Our target is a serine hydrolase domain-containing protein from the fungus Zymoseptoria, and the sequence we use may be just one domain of it: MKLLCLHGVGGNAQMFEAQTNQITSVLKSYGHEFDFYDGAMDCEPPDDRIKQIYPPPYLAFYKSPIPEDVADAVDLIESIIEDEGPFDGILGFSQGCCVATSLMFERQKANTKPPFRFGVFIGASLPFNADDLSGKEVWEDIAASGKDPRSEFAGELELLQSGKEFILNNPDTVNEPVWLRRYHSLTTPAVKLQIPILHVMGSADPYVRQARTLASMHENAYDRLVIEHAGAHEVPRDAATNNKIAKHMLVMMGML

The site lies toward the end of that chain, where the last helix, a neighboring strand and nearby loops form a hydrophobic patch with polar and charged edges. Against it we set a 63-residue minibinder, with this starting sequence: MDMEDKLRELDPKTLKAVFDAAGRAELYEDDDSHDTLVQTLLEVAAKGQAAVIVAFMRVVMAQ

Folding the sequences together gives this model.
Amino acid sequence: MKLLCLHGVGGNAQMFEAQTNQITSVLKSYGHEFDFYDGAMDCEPPDDRIKQIYPPPYLAFYKSPIPEDVADAVDLIESIIEDEGPFDGILGFSQGCCVATSLMFERQKANTKPPFRFGVFIGASLPFNADDLSGKEVWEDIAASGKDPRSEFAGELELLQSGKEFILNNPDTVNEPVWLRRYHSLTTPAVKLQIPILHVMGSADPYVRQARTLASMHENAYDRLVIEHAGAHEVPRDAATNNKIAKHMLVMMGML
Amino acid sequence: MDMEDKLRELDPKTLKAVFDAAGRAELYEDDDSHDTLVQTLLEVAAKGQAAVIVAFMRVVMAQ
Repeated sequence: MKLLCLHGVGGNAQMFEAQTNQITSVLKSYGHEFDFYDGAMDCEPPDDRIKQIYPPPYLAFYKSPIPEDVADAVDLIESIIEDEGPFDGILGFSQGCCVATSLMFERQKANTKPPFRFGVFIGASLPFNADDLSGKEVWEDIAASGKDPRSEFAGELELLQSGKEFILNNPDTVNEPVWLRRYHSLTTPAVKLQIPILHVMGSADPYVRQARTLASMHENAYDRLVIEHAGAHEVPRDAATNNKIAKHMLVMMGML
Repeated sequence: MDMEDKLRELDPKTLKAVFDAAGRAELYEDDDSHDTLVQTLLEVAAKGQAAVIVAFMRVVMAQ
């Protein structure tokens, strides 16, 4: 099987290949392939540790989750699939999971062929839609019913606004909150994850609620698997977690 | 190897554990044959593979 591999903010293809090597080296010994691609936009490295270990470039699929930039990121992935696909699976980290999921939900809304048969998501966060109407329509419907939209979202508002790289004072979002374009059961109740996905989560990740919330967007509770590790917002580095991920991937892919 | 081949490698007790892990314990009887158990899981998978795949993983990876 062939997997598309997408890095997070401040990564690149070569960096993500190095970070995932303990997993991918096992799967390659079974004849599986992993294709790593760069995001199109320069950004700052996510922290000083990454800057010290890995040489530039430091890339993103989008720097701000504005409609045009999300659409351009999804269009990049569509171009990669057209030129180098088909891919059987998606291996993503953080924003890489977001872009892949945005593509999956766009194809689902368009009633077109799913881009992937399965996924492995490491430190995923809630994706943004390139269509700025869905969350706005829900907001407007609530307001038209005589309710305060902010009160209806209040329990989830902190979650929807979390992830400092995605909460921006962006002039293009001055008329509406950026978080209204986040895929979530409140803003986009019609979309569901419809493929088997292995969700890898750090218990010390300050954004772990986003990964758990995305995992809850499967069509049913029996469609997902979670591997938790003690680390933070990172590709896990310990041999035990990497071996567990690789073994789960081999079993899942053997069923497909 | 496909899903059928993988399911047929399991004994009847383990196949019933896959039904339980998929939330579909209502679909088997205690005296169902090995072939009946496999074919019923394949019918469930024809309407959505993910639940059967994840259930299989939970059962097999727990050992």

The structures, like the direction of every binding change, are computed and have not been confirmed by measurement.

The binder's fourth helix lies across the site. Its Ala50, Ala51 and Val54 sit by the target loop around Asp223, and its Arg58 hydrogen-bonds to that loop's backbone. Its Ile53, Phe56, Met57 and Met61 face the target's last helix, while Met3 and Lys6, from the binder's first helix, meet that helix near Met255. We compare each design with the working design, meaning the best so far, which for now is the starting sequence.

We begin by mutating the binder's Val54 to Glu, and predicted binding is much weaker. Valine rests against the target from Tyr222 through Leu225, whereas the glutamate design has no reliable bound model. A likely reason is the cost of burying a negative charge close to the target's Asp223.

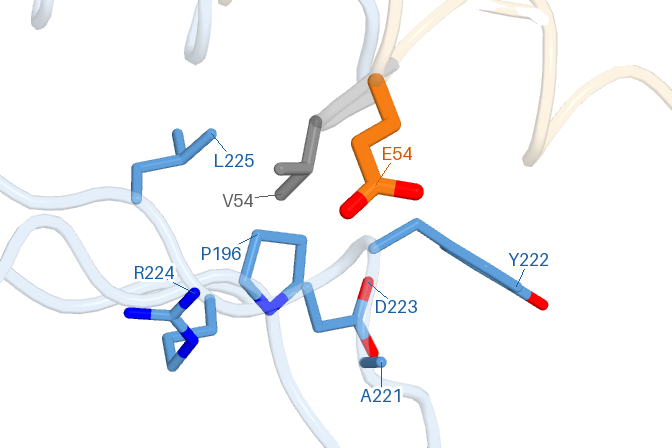
Val54 to Glu near target Tyr222, Asp223 and Leu225, with the old side chain in gray, the new one in orange and target residues in blue. Only one of the repeated predictions is pictured each time, with dashes for its possible hydrogen bonds; the text goes by what most predictions agree on, which may be fewer bonds.

Next we take Val52 to Ala together with Ile53 to Leu, and the design ranks far worse, with no clear placement on the target. Val52 makes no consistent target contact, while Ile53 nestles among the target's Met252, Met255 and Leu256. Leucine's different branching may fit poorly, or alanine may loosen the binder's fold; we cannot separate the two.

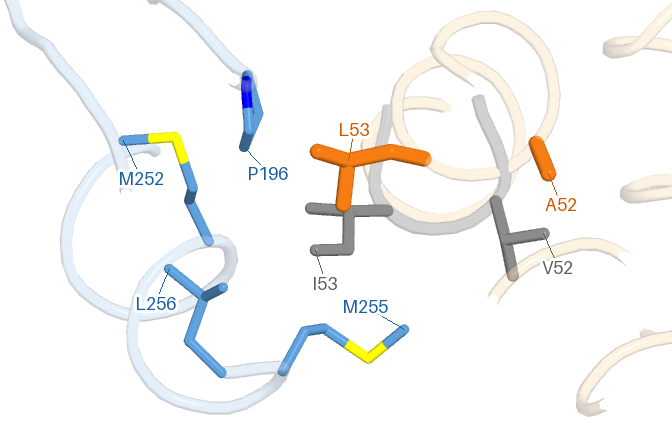
Ile53 to Leu and Val52 to Ala, overlaid on the earlier pose, with target Met252, Met255 and Leu256.

In the first helix, Leu7 to Gln is predicted to be strongly deleterious. Leucine only grazes the target's Met255, so that contact hardly explains why the complex becomes uncertain. Perhaps the leucine helps hold the binder's helices together, a job that suits a polar amide poorly.

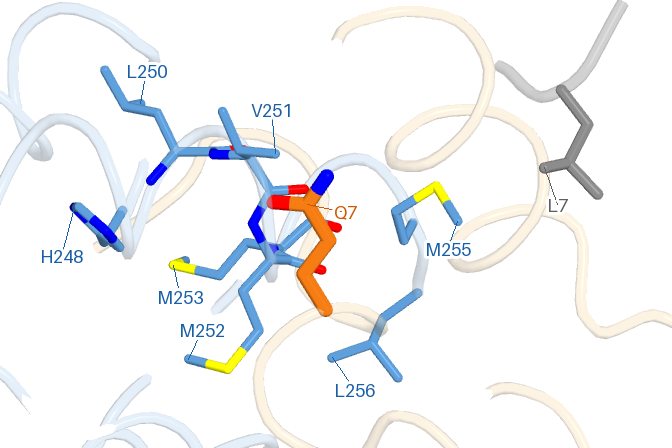
Leu7 to Gln, overlaid on the earlier pose, with target Val251 and Met255.

Near the end of the fourth helix, Met61 to Arg is computed to be highly unfavorable. Methionine lies along the target's Lys247, His248 and Val251, and with arginine no dependable arrangement emerges. Bringing a positive charge up to Lys247 is a plausible cause.

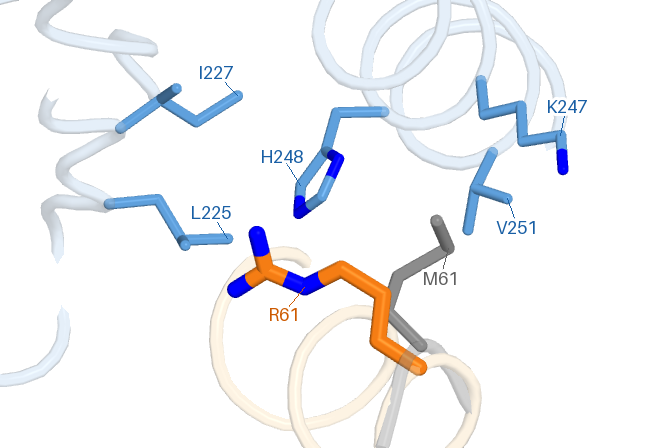
Met61 to Arg, overlaid on the earlier pose, with target Lys247, His248 and Val251.

Mutating Gln49 to Ile gives a design that underperforms badly in silico. Glutamine just brushes the target's terminal Leu256. A hydrophobic replacement might seem a good partner for that leucine, yet the binder's position can no longer be modelled with confidence. The contacts do not tell us why.

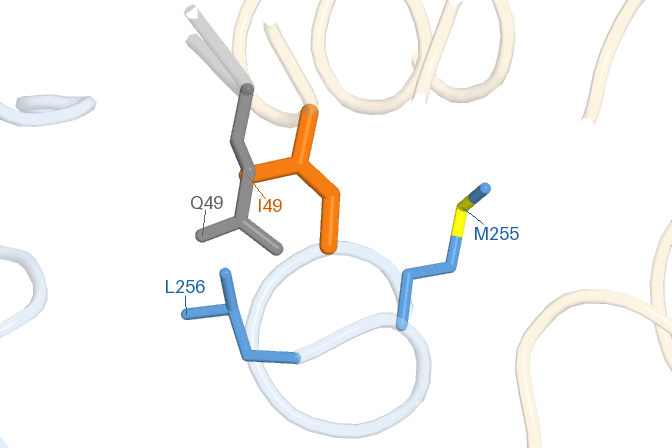
Gln49 to Ile beside target Met255 and Leu256.

With Arg58 to Tyr, predicted binding is far weaker. Arginine donates a hydrogen bond to the backbone of the target's Arg224, and the tyrosine design yields no convincing complex. A rigid ring probably cannot reproduce the reach of arginine toward a backbone carbonyl.

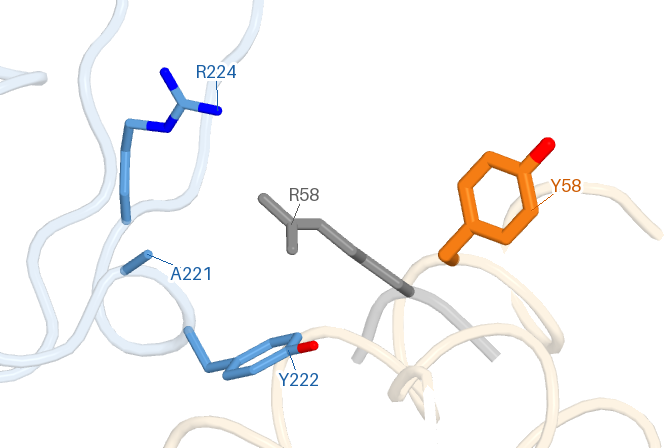
Arg58 to Tyr beside target Ala221, Tyr222 and Arg224.

Now we mutate Met57 to Phe, which ranks much worse. Methionine fits between Leu225 on the target's strand and His248 and Met252 on its helix. Phenylalanine leaves the binding mode unresolved, suggesting that the ring is too bulky for this space.

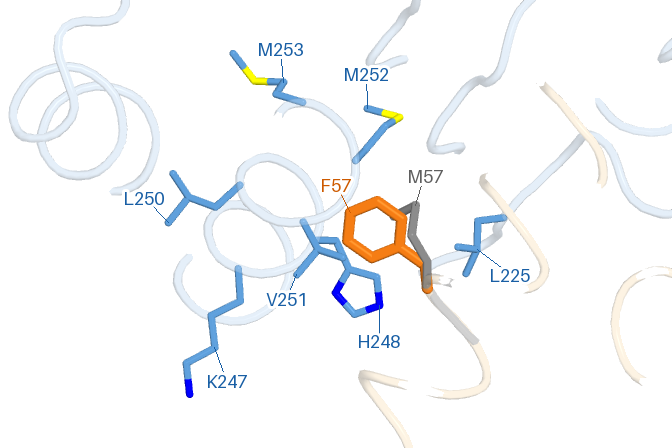
Met57 to Phe, overlaid on the earlier pose, with target Leu225, His248 and Met252.

At the start of the first helix, Asp2 to Pro is predicted to be beneficial. Aspartate scarcely reaches the target's Gly254, whereas proline settles against Leu256. Proline is well tolerated in the first turn of a helix, and its nonpolar ring plausibly suits that leucine better than a charge does. We carry Pro2 into the working design.

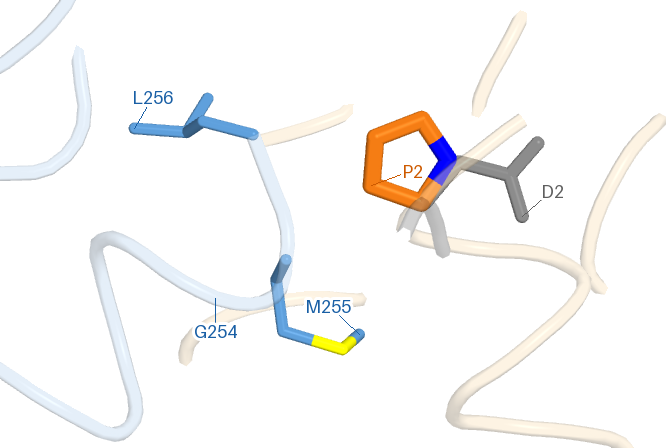
Asp2 to Pro beside target Gly254, Met255 and Leu256.

On that background we combine Ala50 to Ser with Met61 to Arg, and the pair is computed to be very unfavorable. Alanine touches the target's Pro196 and Asp223, and methionine its last helix, but the new design has no trustworthy fit. Arg61 was already strongly disfavored alone, so we learn little about serine.

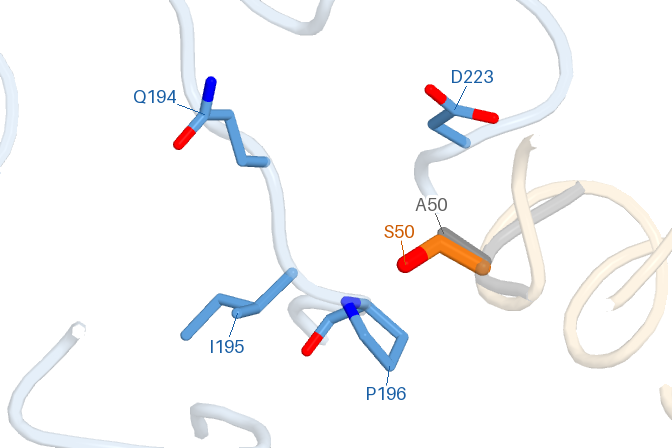
Ala50 to Ser, overlaid on the earlier pose, with target Ile195, Pro196 and Asp223.

When we mutate Met57 to Thr, predicted binding is much stronger. Threonine keeps the contacts with the target's Leu225, His248 and Met252 and adds Val251. Elsewhere, binder Leu7 now meets target Met255, Ala51 meets Tyr222 and Arg58 meets Leu225, although Met61 lets go of Val251. The shorter side chain seems to let the whole helix sit more snugly. Thr57 joins Pro2 in the working design.

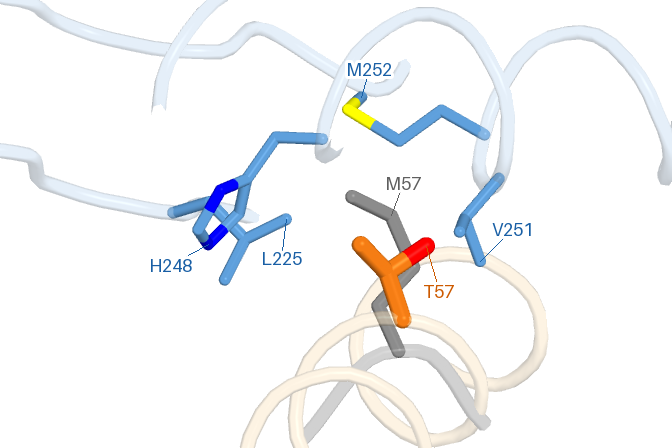
Met57 to Thr among target Leu225, His248, Val251 and Met252.

Ala50 to Gly is predicted to be neutral. Without the methyl group, packing against the target's Pro196 and Asp223 fades to a light touch on those residues and Tyr222, and binder Val60 loses contact with target Val251. The methyl appears dispensable, but removing it gains nothing, so we keep alanine.

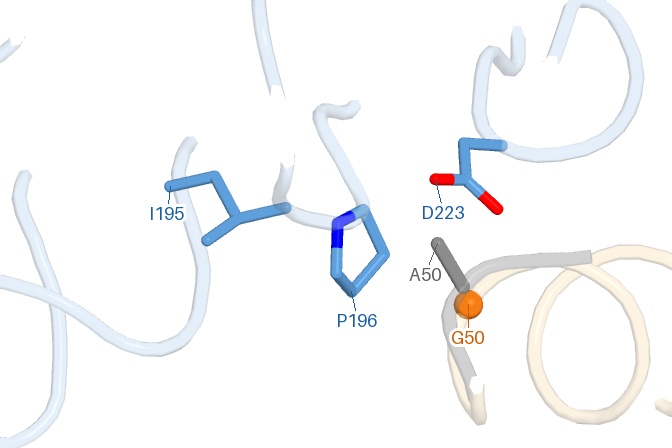
Ala50 to Gly beside target Ile195, Pro196 and Asp223.

The design with Ile53 to Phe underperforms by a wide margin in silico. In the working design, isoleucine is surrounded by the target's Pro196, Met252, Met255 and Leu256. With phenylalanine we get no credible docked structure, probably because this hydrophobic hollow lacks room for a ring.

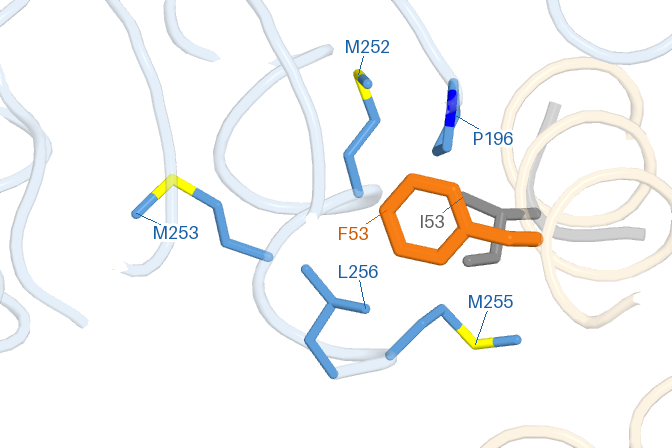
Ile53 to Phe among target Pro196, Met252, Met255 and Leu256.

Pairing Met3 to Ala with Ile53 to Val gives a design that ranks worse. Alanine still touches the target's Met255, valine retains isoleucine's partners, and binder Val54 even gains target Pro196. Both mutations trim hydrophobic surface, which could account for the loss, but this design cannot assign it to either. The working design stands.

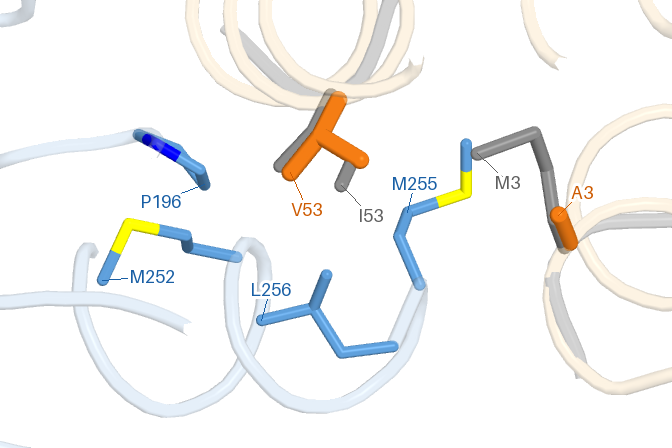
Ile53 to Val and Met3 to Ala, with target Pro196, Met252, Met255 and Leu256.

Arg58 to Lys together with Met61 to Tyr is predicted to be deleterious. Lysine stays against the target's Leu225 but lacks the hydrogen bond to the Arg224 backbone. Tyrosine keeps methionine's contacts with target Lys247 and His248 and extends to Lys244. The missing bond is a tempting explanation, though the ring could also be responsible. We keep neither mutation.

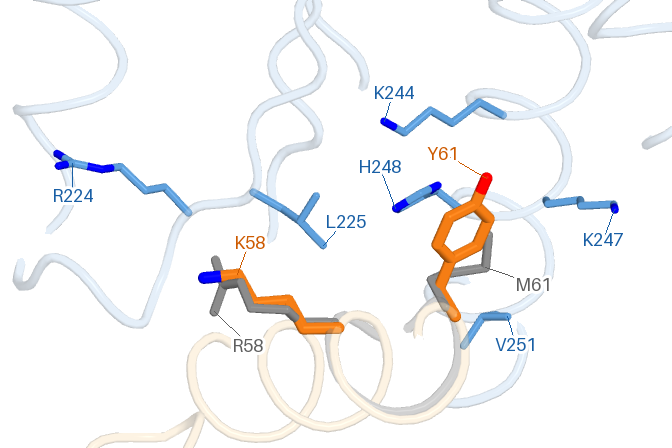
Met61 to Tyr and Arg58 to Lys, with target Arg224, Leu225, Lys244, Lys247 and His248.

In a binder loop, Gly23 to Tyr makes predicted binding far weaker. Glycine only skims the target's Tyr222, and the tyrosine design cannot be placed with any certainty. The ring may collide with Tyr222, or the loop may need a backbone shape that glycine adopts most easily.

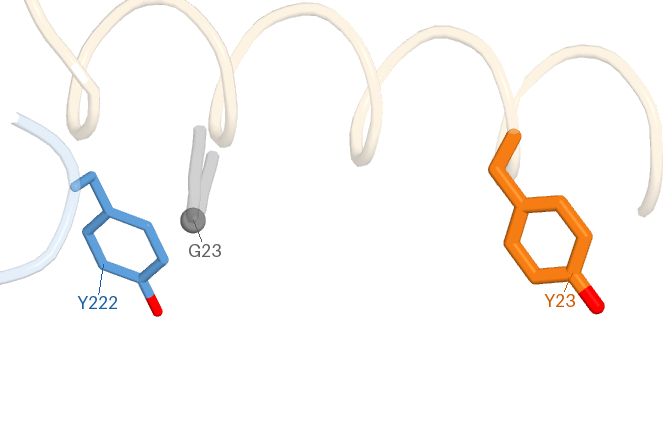
Gly23 to Tyr, overlaid on the earlier pose, with target Tyr222.

Combining Met1 to Ser with Ile53 to Val gives a design that outperforms the working design in silico. Neither residue at position 1 holds a target contact. Valine keeps the target's Pro196, Met252 and Met255 but gives up Leu256. Nearby, binder Ala50 trades target Asp223 for Ile195, Val54 gains Pro196, and Arg58 hydrogen-bonds to the Tyr222 backbone. Binder Ala51 loses both its contact with Tyr222 and its backbone hydrogen bond to Asp223.

Notice that Val53 has now appeared in both a losing and a winning pair, and never alone, so the credit belongs to the combination. We carry Ser1 and Val53 forward together.

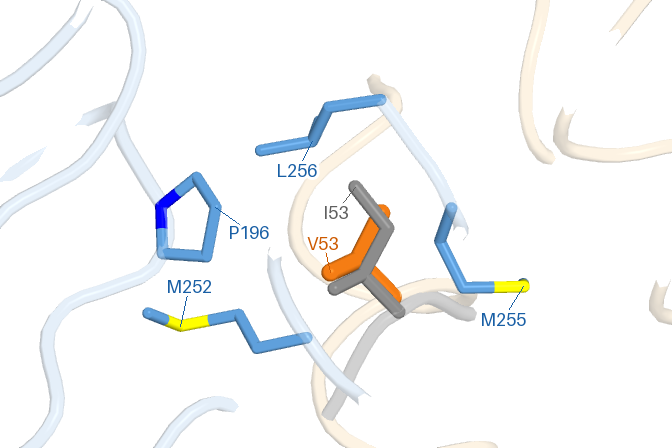
Ile53 to Val among target Pro196, Met252, Met255 and Leu256.

Thr57 to Leu is computed to be strongly unfavorable. Leucine touches the same target residues as threonine, but the surroundings shift. Binder Leu7 loses target Met255, Val54 loses Pro196, and Arg58 loses its bond to Tyr222. In exchange, binder Ala50 and Ala51 return to Asp223, and Met3 forms a backbone hydrogen bond with Met255. As with methionine and phenylalanine here, extra bulk probably keeps the helix from its best seat.

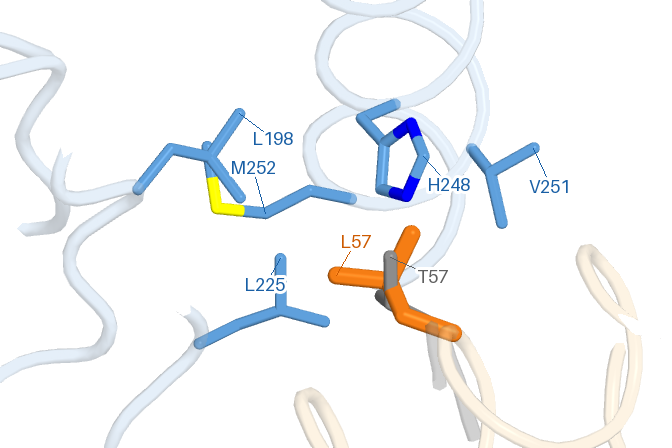
Thr57 to Leu among target Leu225, His248, Val251 and Met252.

With Val54 to Thr, predicted binding is essentially unchanged. Threonine keeps the target's Asp223 and Leu225 and exchanges Pro196 for Arg224. Unlike glutamate, it is uncharged and shaped like valine, which may be why it is tolerated. We stay with valine.

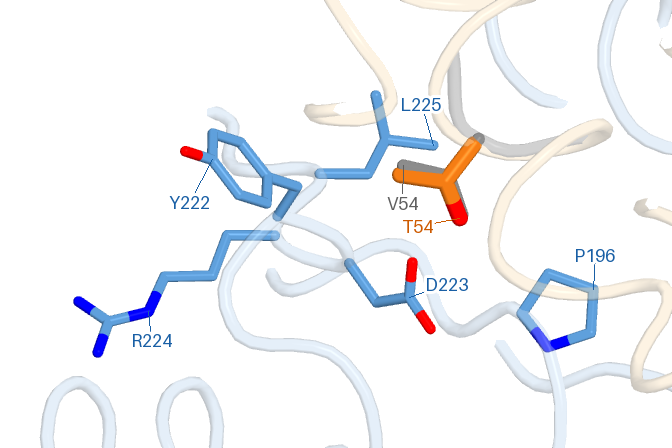
Val54 to Thr beside target Pro196, Asp223, Arg224 and Leu225.

The best design of the series therefore carries Met1 to Ser, Asp2 to Pro, Ile53 to Val and Met57 to Thr. It ranks far better than the start, and its interface is predicted with confidence. Here is its sequence: SPMEDKLRELDPKTLKAVFDAAGRAELYEDDDSHDTLVQTLLEVAAKGQAAVVVAFTRVVMAQ

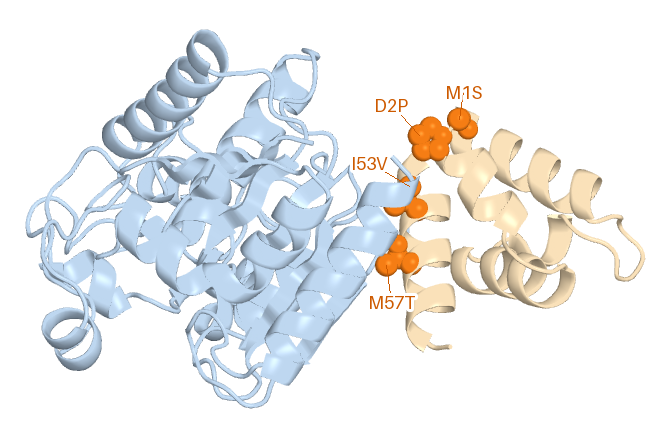
The final complex, with the target in pale blue, the binder in pale orange and side chains that differ from the start as orange spheres.

So what does this target want from a binder? The predictions favor a helix that presents compact, beta-branched side chains to the patch formed by the target's Pro196, Leu225 and last helix. The clearest case is binder position 57, where threonine ranks far above the larger residues tried. Position 54 accepts valine or threonine, position 53 isoleucine or, in the best design, valine, and position 50 alanine or glycine.

Around that center, the favored design covers the target's last helix and terminal leucine with nonpolar Pro2, Met3, Leu7, Phe56, Val60 and Met61, although Phe56 and Val60 were never varied. It also keeps Arg58 to reach the backbone of the target loop.

The predictions argue against aromatic rings at binder positions 23, 53, 57 and 58, a negative charge at 54 and arginine at 61. They also disfavor glutamine at 7 and isoleucine at 49, a reminder that a residue with only a glancing target contact is not necessarily free to change.